Biochemist: What are the two sequences?

Structural biologist: The target is a bacterial nucleotidyltransferase domain: MKATKYHLISKIQWGDSDMRVGKSKKANATCIRRSEASLDHAIRKIKESGIAPYVSGLYLYGSCARKEQDFNSDVDLLLELSPDFNTKRYRDVVILLKGSVSPSALELPDVDLKVVIGDSWKNNNMLYYKNIKMEGINVWEIH

The starting design is a 63-residue minibinder: MTLEELKMAKKKTGDQIESDKSQLAQISDKKSSAYVETLVNLIRKQEKYSELIAAIEKKEAQQ

Folding the sequences together gives this model.
């Protein structure tokens, strides 16, 4: 007796129930403040770097974007650079930046910085990039 | 940070150190960006691991 599985697929029972179970795992205020401090640190380091003029987007994704981070969650960022970015010229800057975006304080989460050139990642069907397109938050706005 | 939080961070950092060591062993071009990035990250994590050990010892001495 298998008939009911297909009727619920478009929306349902299983999918919405699974999503609601996931939604019960909200981050507490302390974890949110700590991840925001790490995010602010990372943004400052990128703005201070020699590659700042080439930034076309910076996307927060993962548990911090969903407000589901726990104490051990990293801050996940995707740095999109302009298509004309010279990767050979700025190789060492990018290498050092990937380390310096994490704050040194033990109580603050590490920052995981992924770098992509241009916007072709938006057409990439890998689950990693699809999740960033769905949940990613552009945090590079200059104010 | 509580003692439990410090111990969890130490385990996570230790697992990341072992993962980075494994990645370095599998990358033959030691001038590649992947190798250099992994090595820099490993050094940073080793420093953090030592700081976590010291913080745990201090916390345990207070109990």
């Amino acid at each position: 007796m298998k008939a009911t599985k297909y009727h619920l697929i478009s929306k349902i029972q299983w999918g919405d129930s699974d999503m609601r179970v996931g939604k019960s795992k909200k981050a507490n205020a302390t974890c949110i403040r700590r991840s925001e401090a790490s995010l602010d640190h990372a943004i400052r380091k990128i703005k201070e770097s020699g590659i700042a003029p080439y930034v076309s987007g910076l996307y927060l994704y993962g548990s911090c974007a969903r407000k589901e981070q726990d104490f051990n969650s990293d801050v996940d960022l995707l740095l999109e650079l302009s298509p004309d970015f010279n990767t050979k010229r700025y190789r060492d800057v990018v290498i050092l930046l990937k380390g310096s975006v994490s704050p040194s304080a033990l109580e603050l989460p590490d920052v995981d910085l992924k770098v992509v050139i241009g916007d072709s990642w938006k057409n990439n069907n890998m689950l990693y990039y699809k999740n960033i397109k769905m949940e990613g938050i552009n945090v590079w706005e200059i104010h | 940070m509580t003692l439990e939080e410090l111990k969890m961070a130490k385990k996570k950092t230790g697992d990341q150190i072992e993962s980075d060591k494994s990645q370095l062993a599998q990358i033959s071009d030691k001038k590649s960006s992947a190798y250099v990035e992994t090595l820099v990250n490993l050094i940073r994590k080793q420093e953090k691991y030592s700081e976590l050990i010291a913080a745990i010892e201090k916390k345990e001495a207070q109990q």

All the structures, and every gain, loss or tie we discuss, come from computation rather than measurement.

Biochemist: What does the site look like?

Structural biologist: The target offers a helical patch bearing R91, I95 and K98, and loops bearing hydrophobic F71 and L106 and acidic D74 and D110. The binder's N-terminus and first helix meet the F71 region, while its second helix runs from R91 to L106. In each substitution, the residue named is the binder's.

Biochemist: What happens with E37R, R44K and L52Y, all in the second helix?

Structural biologist: The candidate scores far below the start. E37 pairs with the target's K98, whereas arginine puts like charges together and loses contact with I95. K44 touches the target's G99 instead of bridging to D110, and Y52 keeps leucine's contact with L106. The binder's S32 also loses its backbone hydrogen bond to R91. The broken charge pairs are plausible causes, but no substitution is isolated.

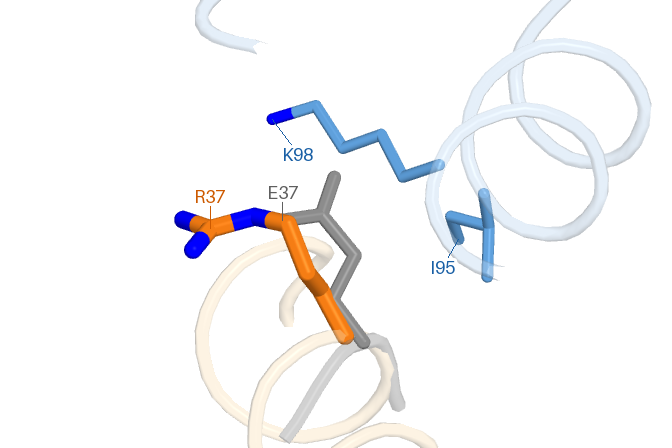
E37R beside the target's I95 and K98, with the old side chain gray, the new one orange and target residues blue. Each close-up shows one of several predicted models, with close polar atoms joined by dashes; a bond that most other predictions lack is treated as absent in the text.

Biochemist: And K12Q, in the first helix, with L52I?

Structural biologist: Binding is much less likely, by the model. K12 normally forms a salt bridge with the target's D74 and a hydrogen bond to the N72 backbone, while L52 rests on L106. The candidate cannot be placed reliably, so its new contacts are unknown.

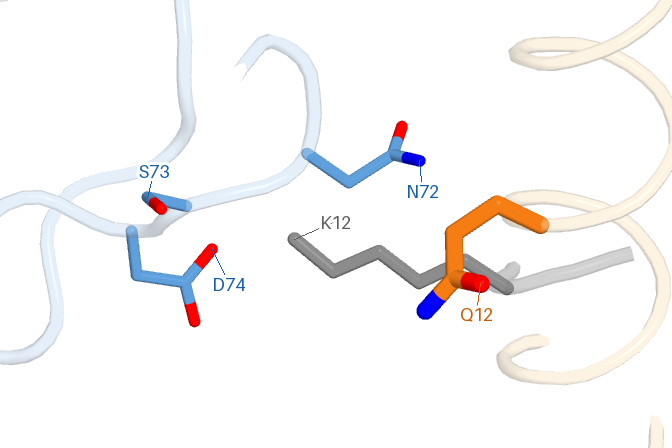
K12Q with the target's N72, S73 and D74.

Biochemist: What if K12Q comes with V36T, in the second helix?

Structural biologist: It is far inferior by the score, again without a trustworthy placement. Threonine puts a hydroxyl where valine meets the target's hydrophobic I95. Since both candidates share K12Q, I suspect the lost charge near D74, though their other substitutions could contribute.

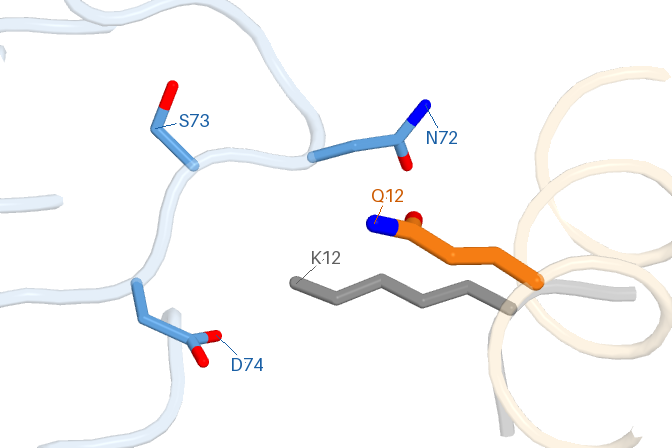
K12Q near the target's N72, S73 and D74.

Biochemist: How about Q23K and E47A, one in each helix?

Structural biologist: The modelled interaction gets stronger, and this becomes the parent sequence. Neither position holds a steady target contact before or after, but the binder's K45 gains a salt bridge to D110. A more positive binder may suit the acidic loops, although that is only an inference.

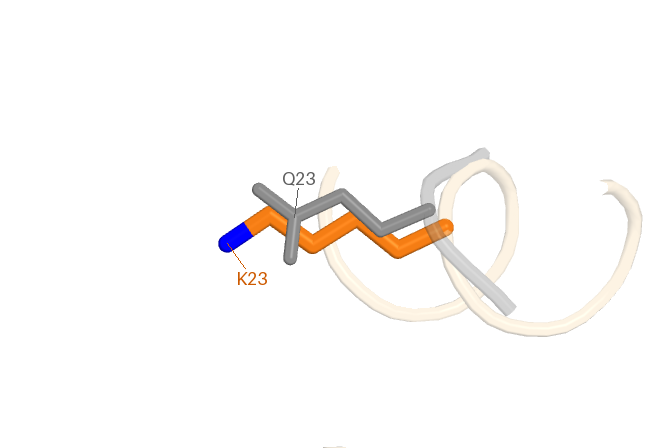
Q23K, with no target residue close enough to draw.

Biochemist: What about K30R, in the loop between the helices?

Structural biologist: It scores level with the parent sequence, which stays. The charge is conserved, and neither side chain engages the target consistently.

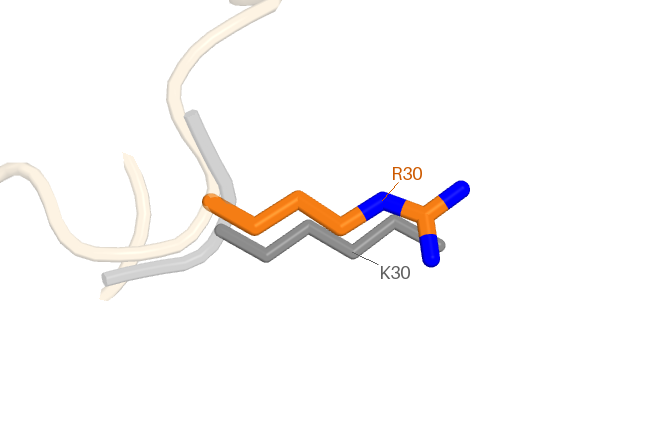
K30R, with no target residue near enough to appear.

Biochemist: And K45Y, in the second helix?

Structural biologist: The score is about the same, so K45 stays. Tyrosine replaces the salt bridge with a hydrogen bond and close contact to the same target residue, D110, apparently an even trade.

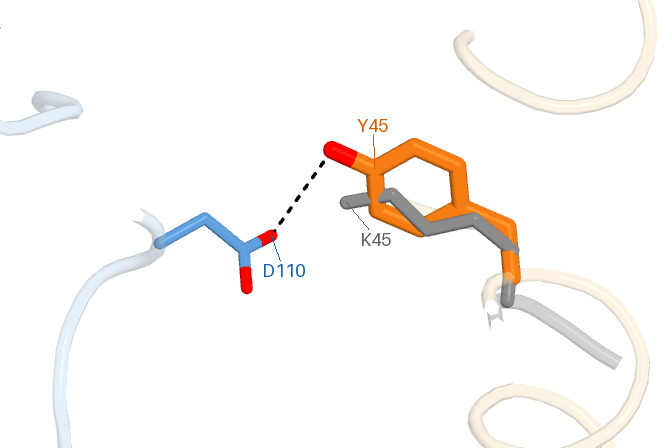
K45Y with the target's D110.

Biochemist: What does E5I, in the first helix, do together with R44F?

Structural biologist: The modelled interaction gets much weaker. In the parent sequence, E5 pairs with the target's R34 and lies against F71; isoleucine keeps only the F71 contact. F44 settles on G99 and cannot form arginine's salt bridge to D110, and K45 loses its bridge too. The binder's V40 reaches I95, but added hydrophobic contact seems a poor exchange for these charge pairs.

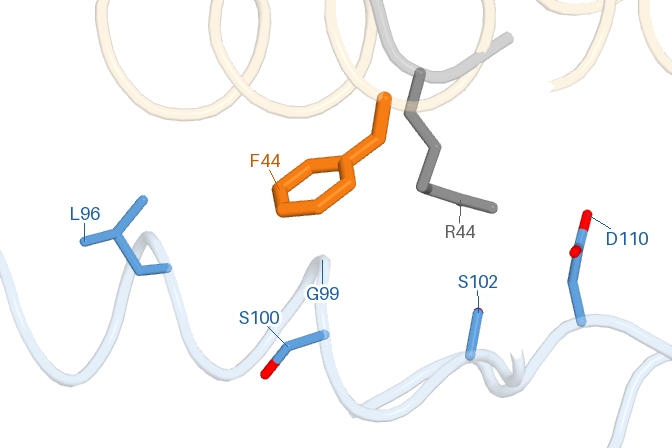
R44F among the target's L96, G99, S100, S102 and D110.

Biochemist: How do S32A in the loop and E51D and A55G in the second helix fare?

Structural biologist: They score far below the parent sequence, with no dependable bound arrangement. Beforehand, S32 bonds to the target's R91 through its backbone, E51 leans on L106 and A55 grazes it. Aspartate is shorter, and both it and glycine are poorer helix formers, so the helix may suffer, but the cause is unresolved.

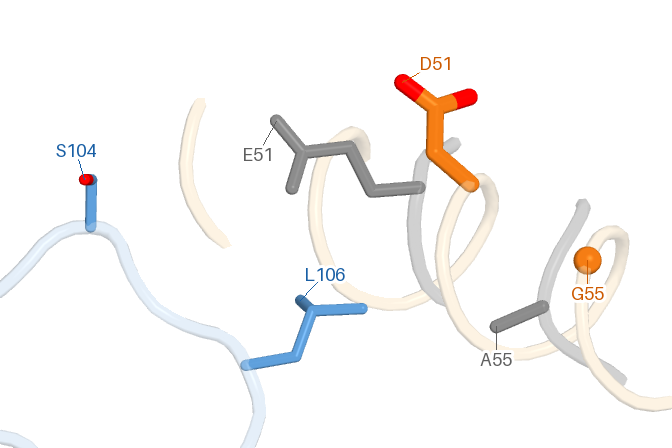
E51D and A55G near the target's S104 and L106, with the variant laid onto the earlier design's pose.

Biochemist: What about L52A alone?

Structural biologist: This candidate is more likely to bind, by the model, and becomes the parent sequence. Alanine still touches the target's L106, and the binder's A9 now reaches F71. A smaller side chain may let the helices settle more closely against those loops.

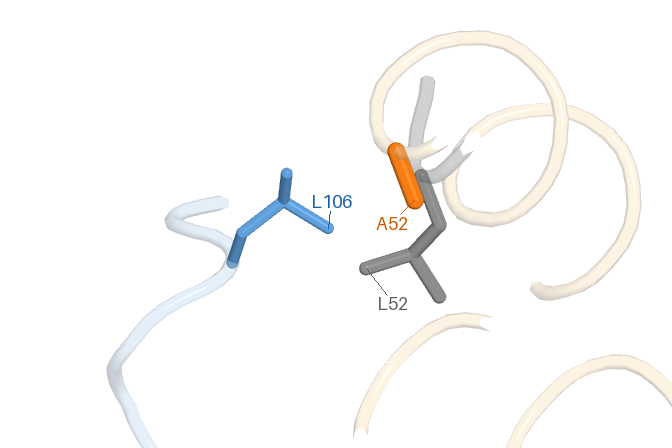
L52A with the target's L106.

Biochemist: And E37L alone?

Structural biologist: It is inferior by the score. Leucine still touches the target's K98 but loses the salt bridge and the I95 contact. Together with the earlier arginine, this suggests that position 37 benefits from a negative charge.

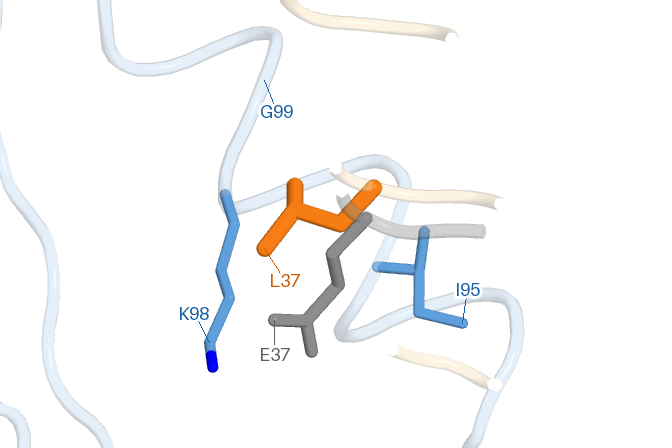
E37L with the target's I95, K98 and G99.

Biochemist: What comes of E5K with E51W?

Structural biologist: Binding becomes far less likely, by the model. K5 stays against the target's F71 but cannot pair with the positive R34. Tryptophan covers L106, which E51 only skims in this parent sequence, while the binder's M1 loses its hold on L106. Either charge reversal or crowding could be responsible.

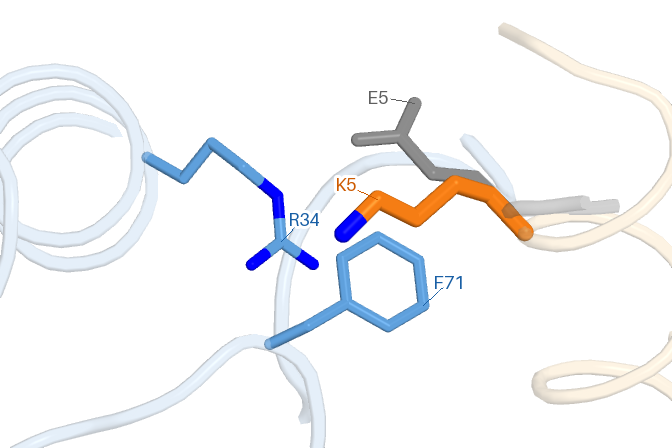
E5K with the target's R34 and F71.

Biochemist: How about M1A at the N-terminus, with S33T early in the second helix?

Structural biologist: The pair scores below the parent sequence. Methionine spans the target's F71, L106 and E107, whereas alanine merely brushes R34 and E107. T33 keeps serine's hydrogen bond to R91 and adds contact with I95. Elsewhere, the binder's L6 gains L106 and R44 gains G99, but A9 loses F71. Shortening methionine looks like the greater cost.

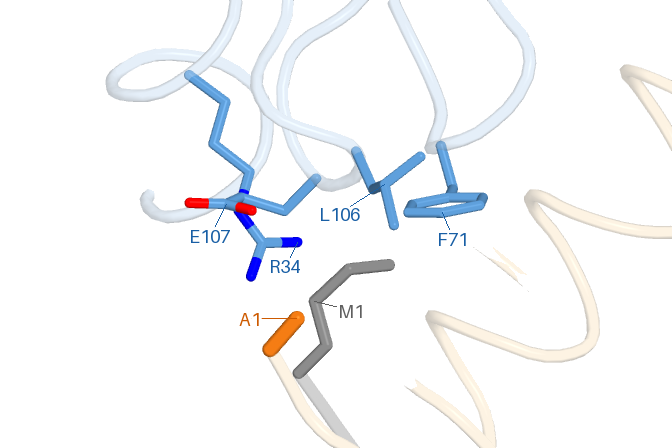
M1A with the target's R34, F71, L106 and E107.

Biochemist: And Q16Y, in the first helix, with A52F?

Structural biologist: The modelled interaction weakens. Q16 only grazes the target's D110, while tyrosine hydrogen-bonds to D74. F52 keeps the L106 contact, but both M1 and A9 come away from F71. Bulk at 52 may undo what alanine allows, though Q16Y could share the blame.

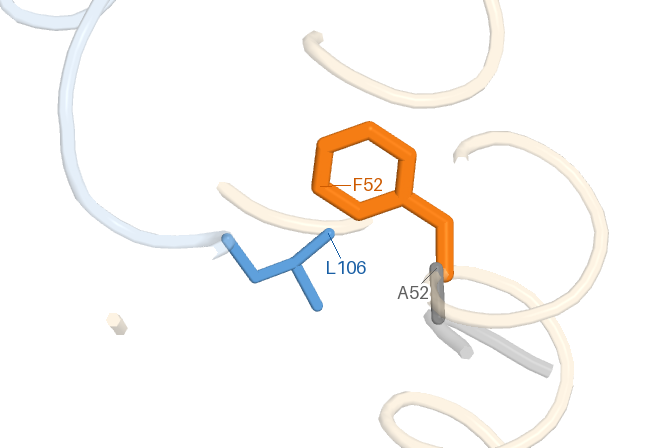
A52F with the target's L106.

Biochemist: What about S33L with E51V?

Structural biologist: By the score, the candidate is inferior. Leucine gains contact with the target's I95 but has no hydroxyl to bond with R91. Valine, like glutamate, is only marginally in touch with L106. The lost hydrogen bond is a plausible cause, as is valine's lower helix propensity.

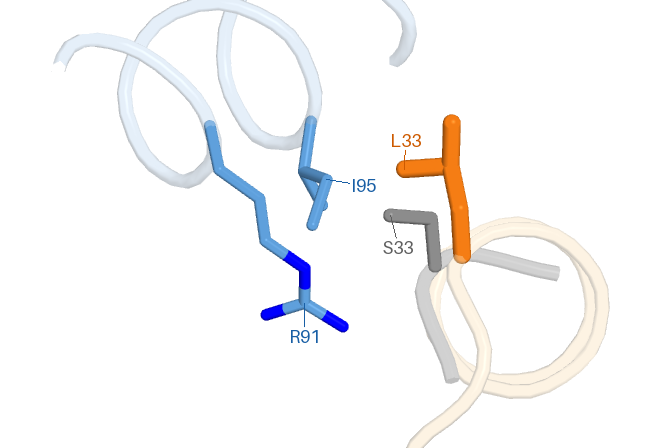
S33L with the target's R91 and I95.

Biochemist: How does M1F do with L6I, in the first helix?

Structural biologist: It scores far below the parent sequence. Phenylalanine touches the same target residues as methionine, and position 6 still just skims L106. The binder's K48 gains a hydrogen bond to the L108 backbone, while K45 loses D110. These contacts do not explain so large a drop.

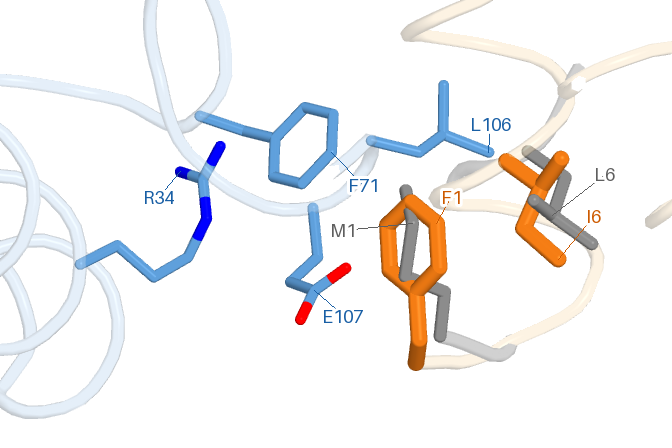
M1F and L6I with the target's R34, F71, L106 and E107.

Biochemist: And S33T by itself?

Structural biologist: The modelled interaction is essentially unchanged, so S33 stays. Threonine keeps the hydrogen bond to the target's R91, and its added I95 contact brings no clear benefit. That points to M1A as the cause of the earlier pair's decline.

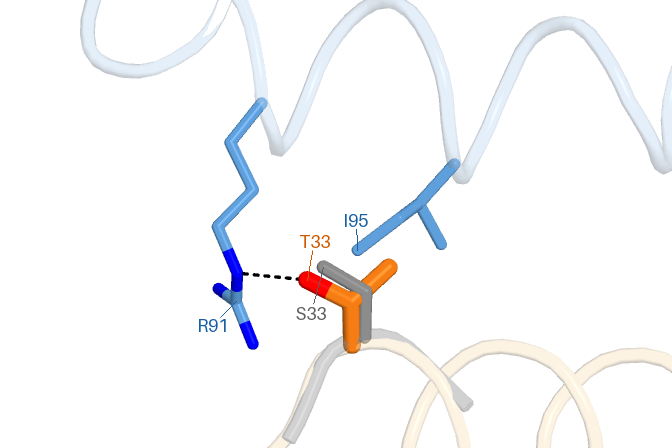
S33T with the target's R91 and I95.

Biochemist: What happens with M1W, R44T and E51L?

Structural biologist: The modelled interaction is much weaker. Tryptophan adds the target's R34 to methionine's contacts, but E5 loses its bridge to R34 and A9 leaves F71. Threonine gives up R44's contacts with S102 and D110, and L51 remains peripheral to L106. K48 gains a hydrogen bond to the P103 backbone. Again the lost salt bridges may matter most.

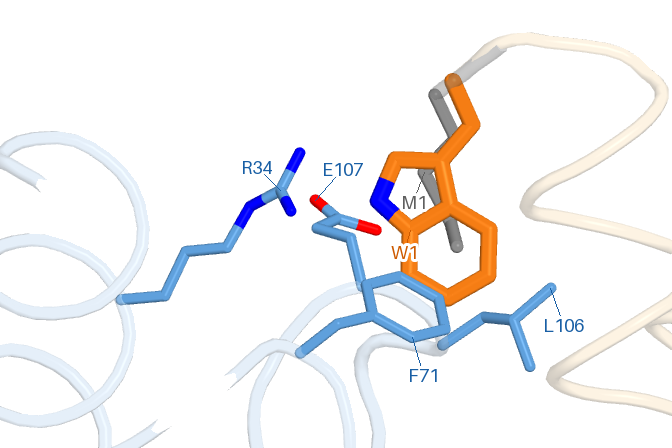
M1W with the target's R34, F71, L106 and E107.

Biochemist: And Q16K, K30R and V36L together?

Structural biologist: This candidate scores above the parent sequence and replaces it. Where glutamine hardly reaches the target, K16 bridges to both D74 and D110. K12 gives up D74 and moves its hydrogen bond from the N72 backbone to that of F71; K45 releases D110, and K48 bonds to the L108 backbone. L36 keeps valine's I95 contact, and R30 still has no steady partner. K30R was neutral earlier, so Q16K or V36L probably supplies the gain, but they are not separated.

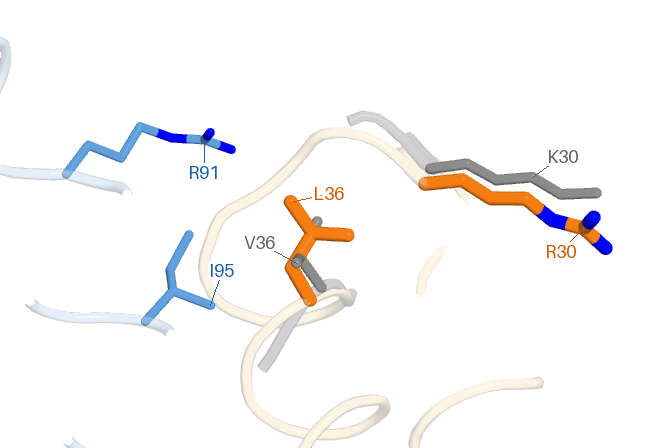
V36L and K30R, with the target's R91 and I95.

Biochemist: Which design is best overall?

Structural biologist: That last one, carrying Q16K, Q23K, K30R, V36L, E47A and L52A: MTLEELKMAKKKTGDKIESDKSKLAQISDRKSSAYLETLVNLIRKQAKYSEAIAAIEKKEAQQ

It scores far above the start, and its predicted interface is confident.

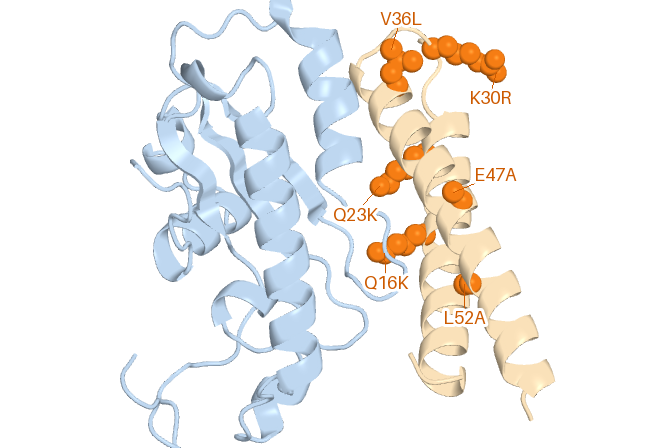
The whole final complex, with the target pale blue, the binder pale orange and side chains that differ from the start as orange spheres.

Biochemist: So what does this target want from a binder?

Structural biologist: The predictions favor matched charges around modest hydrophobic contacts. The target's D74 and D110 suit long, positive side chains, supplied by K16, R44 and K48, with K12 bonding to the neighboring backbone. Its K98 and R34 suit glutamate at binder positions 37 and 5.

For the hydrophobic contacts, they favor flexible methionine at 1 against F71 and L106, small alanine at 52 against L106, and an aliphatic residue at 36 against I95. Serine or threonine at 33 supplies a hydrogen bond to R91.

They argue against removing or reversing the charge at 37 and against shrinking M1. Replacing E5, K12, R44 or E51, or putting aromatic bulk at 1 or 52, also looks unfavorable, though that evidence comes only from combined substitutions.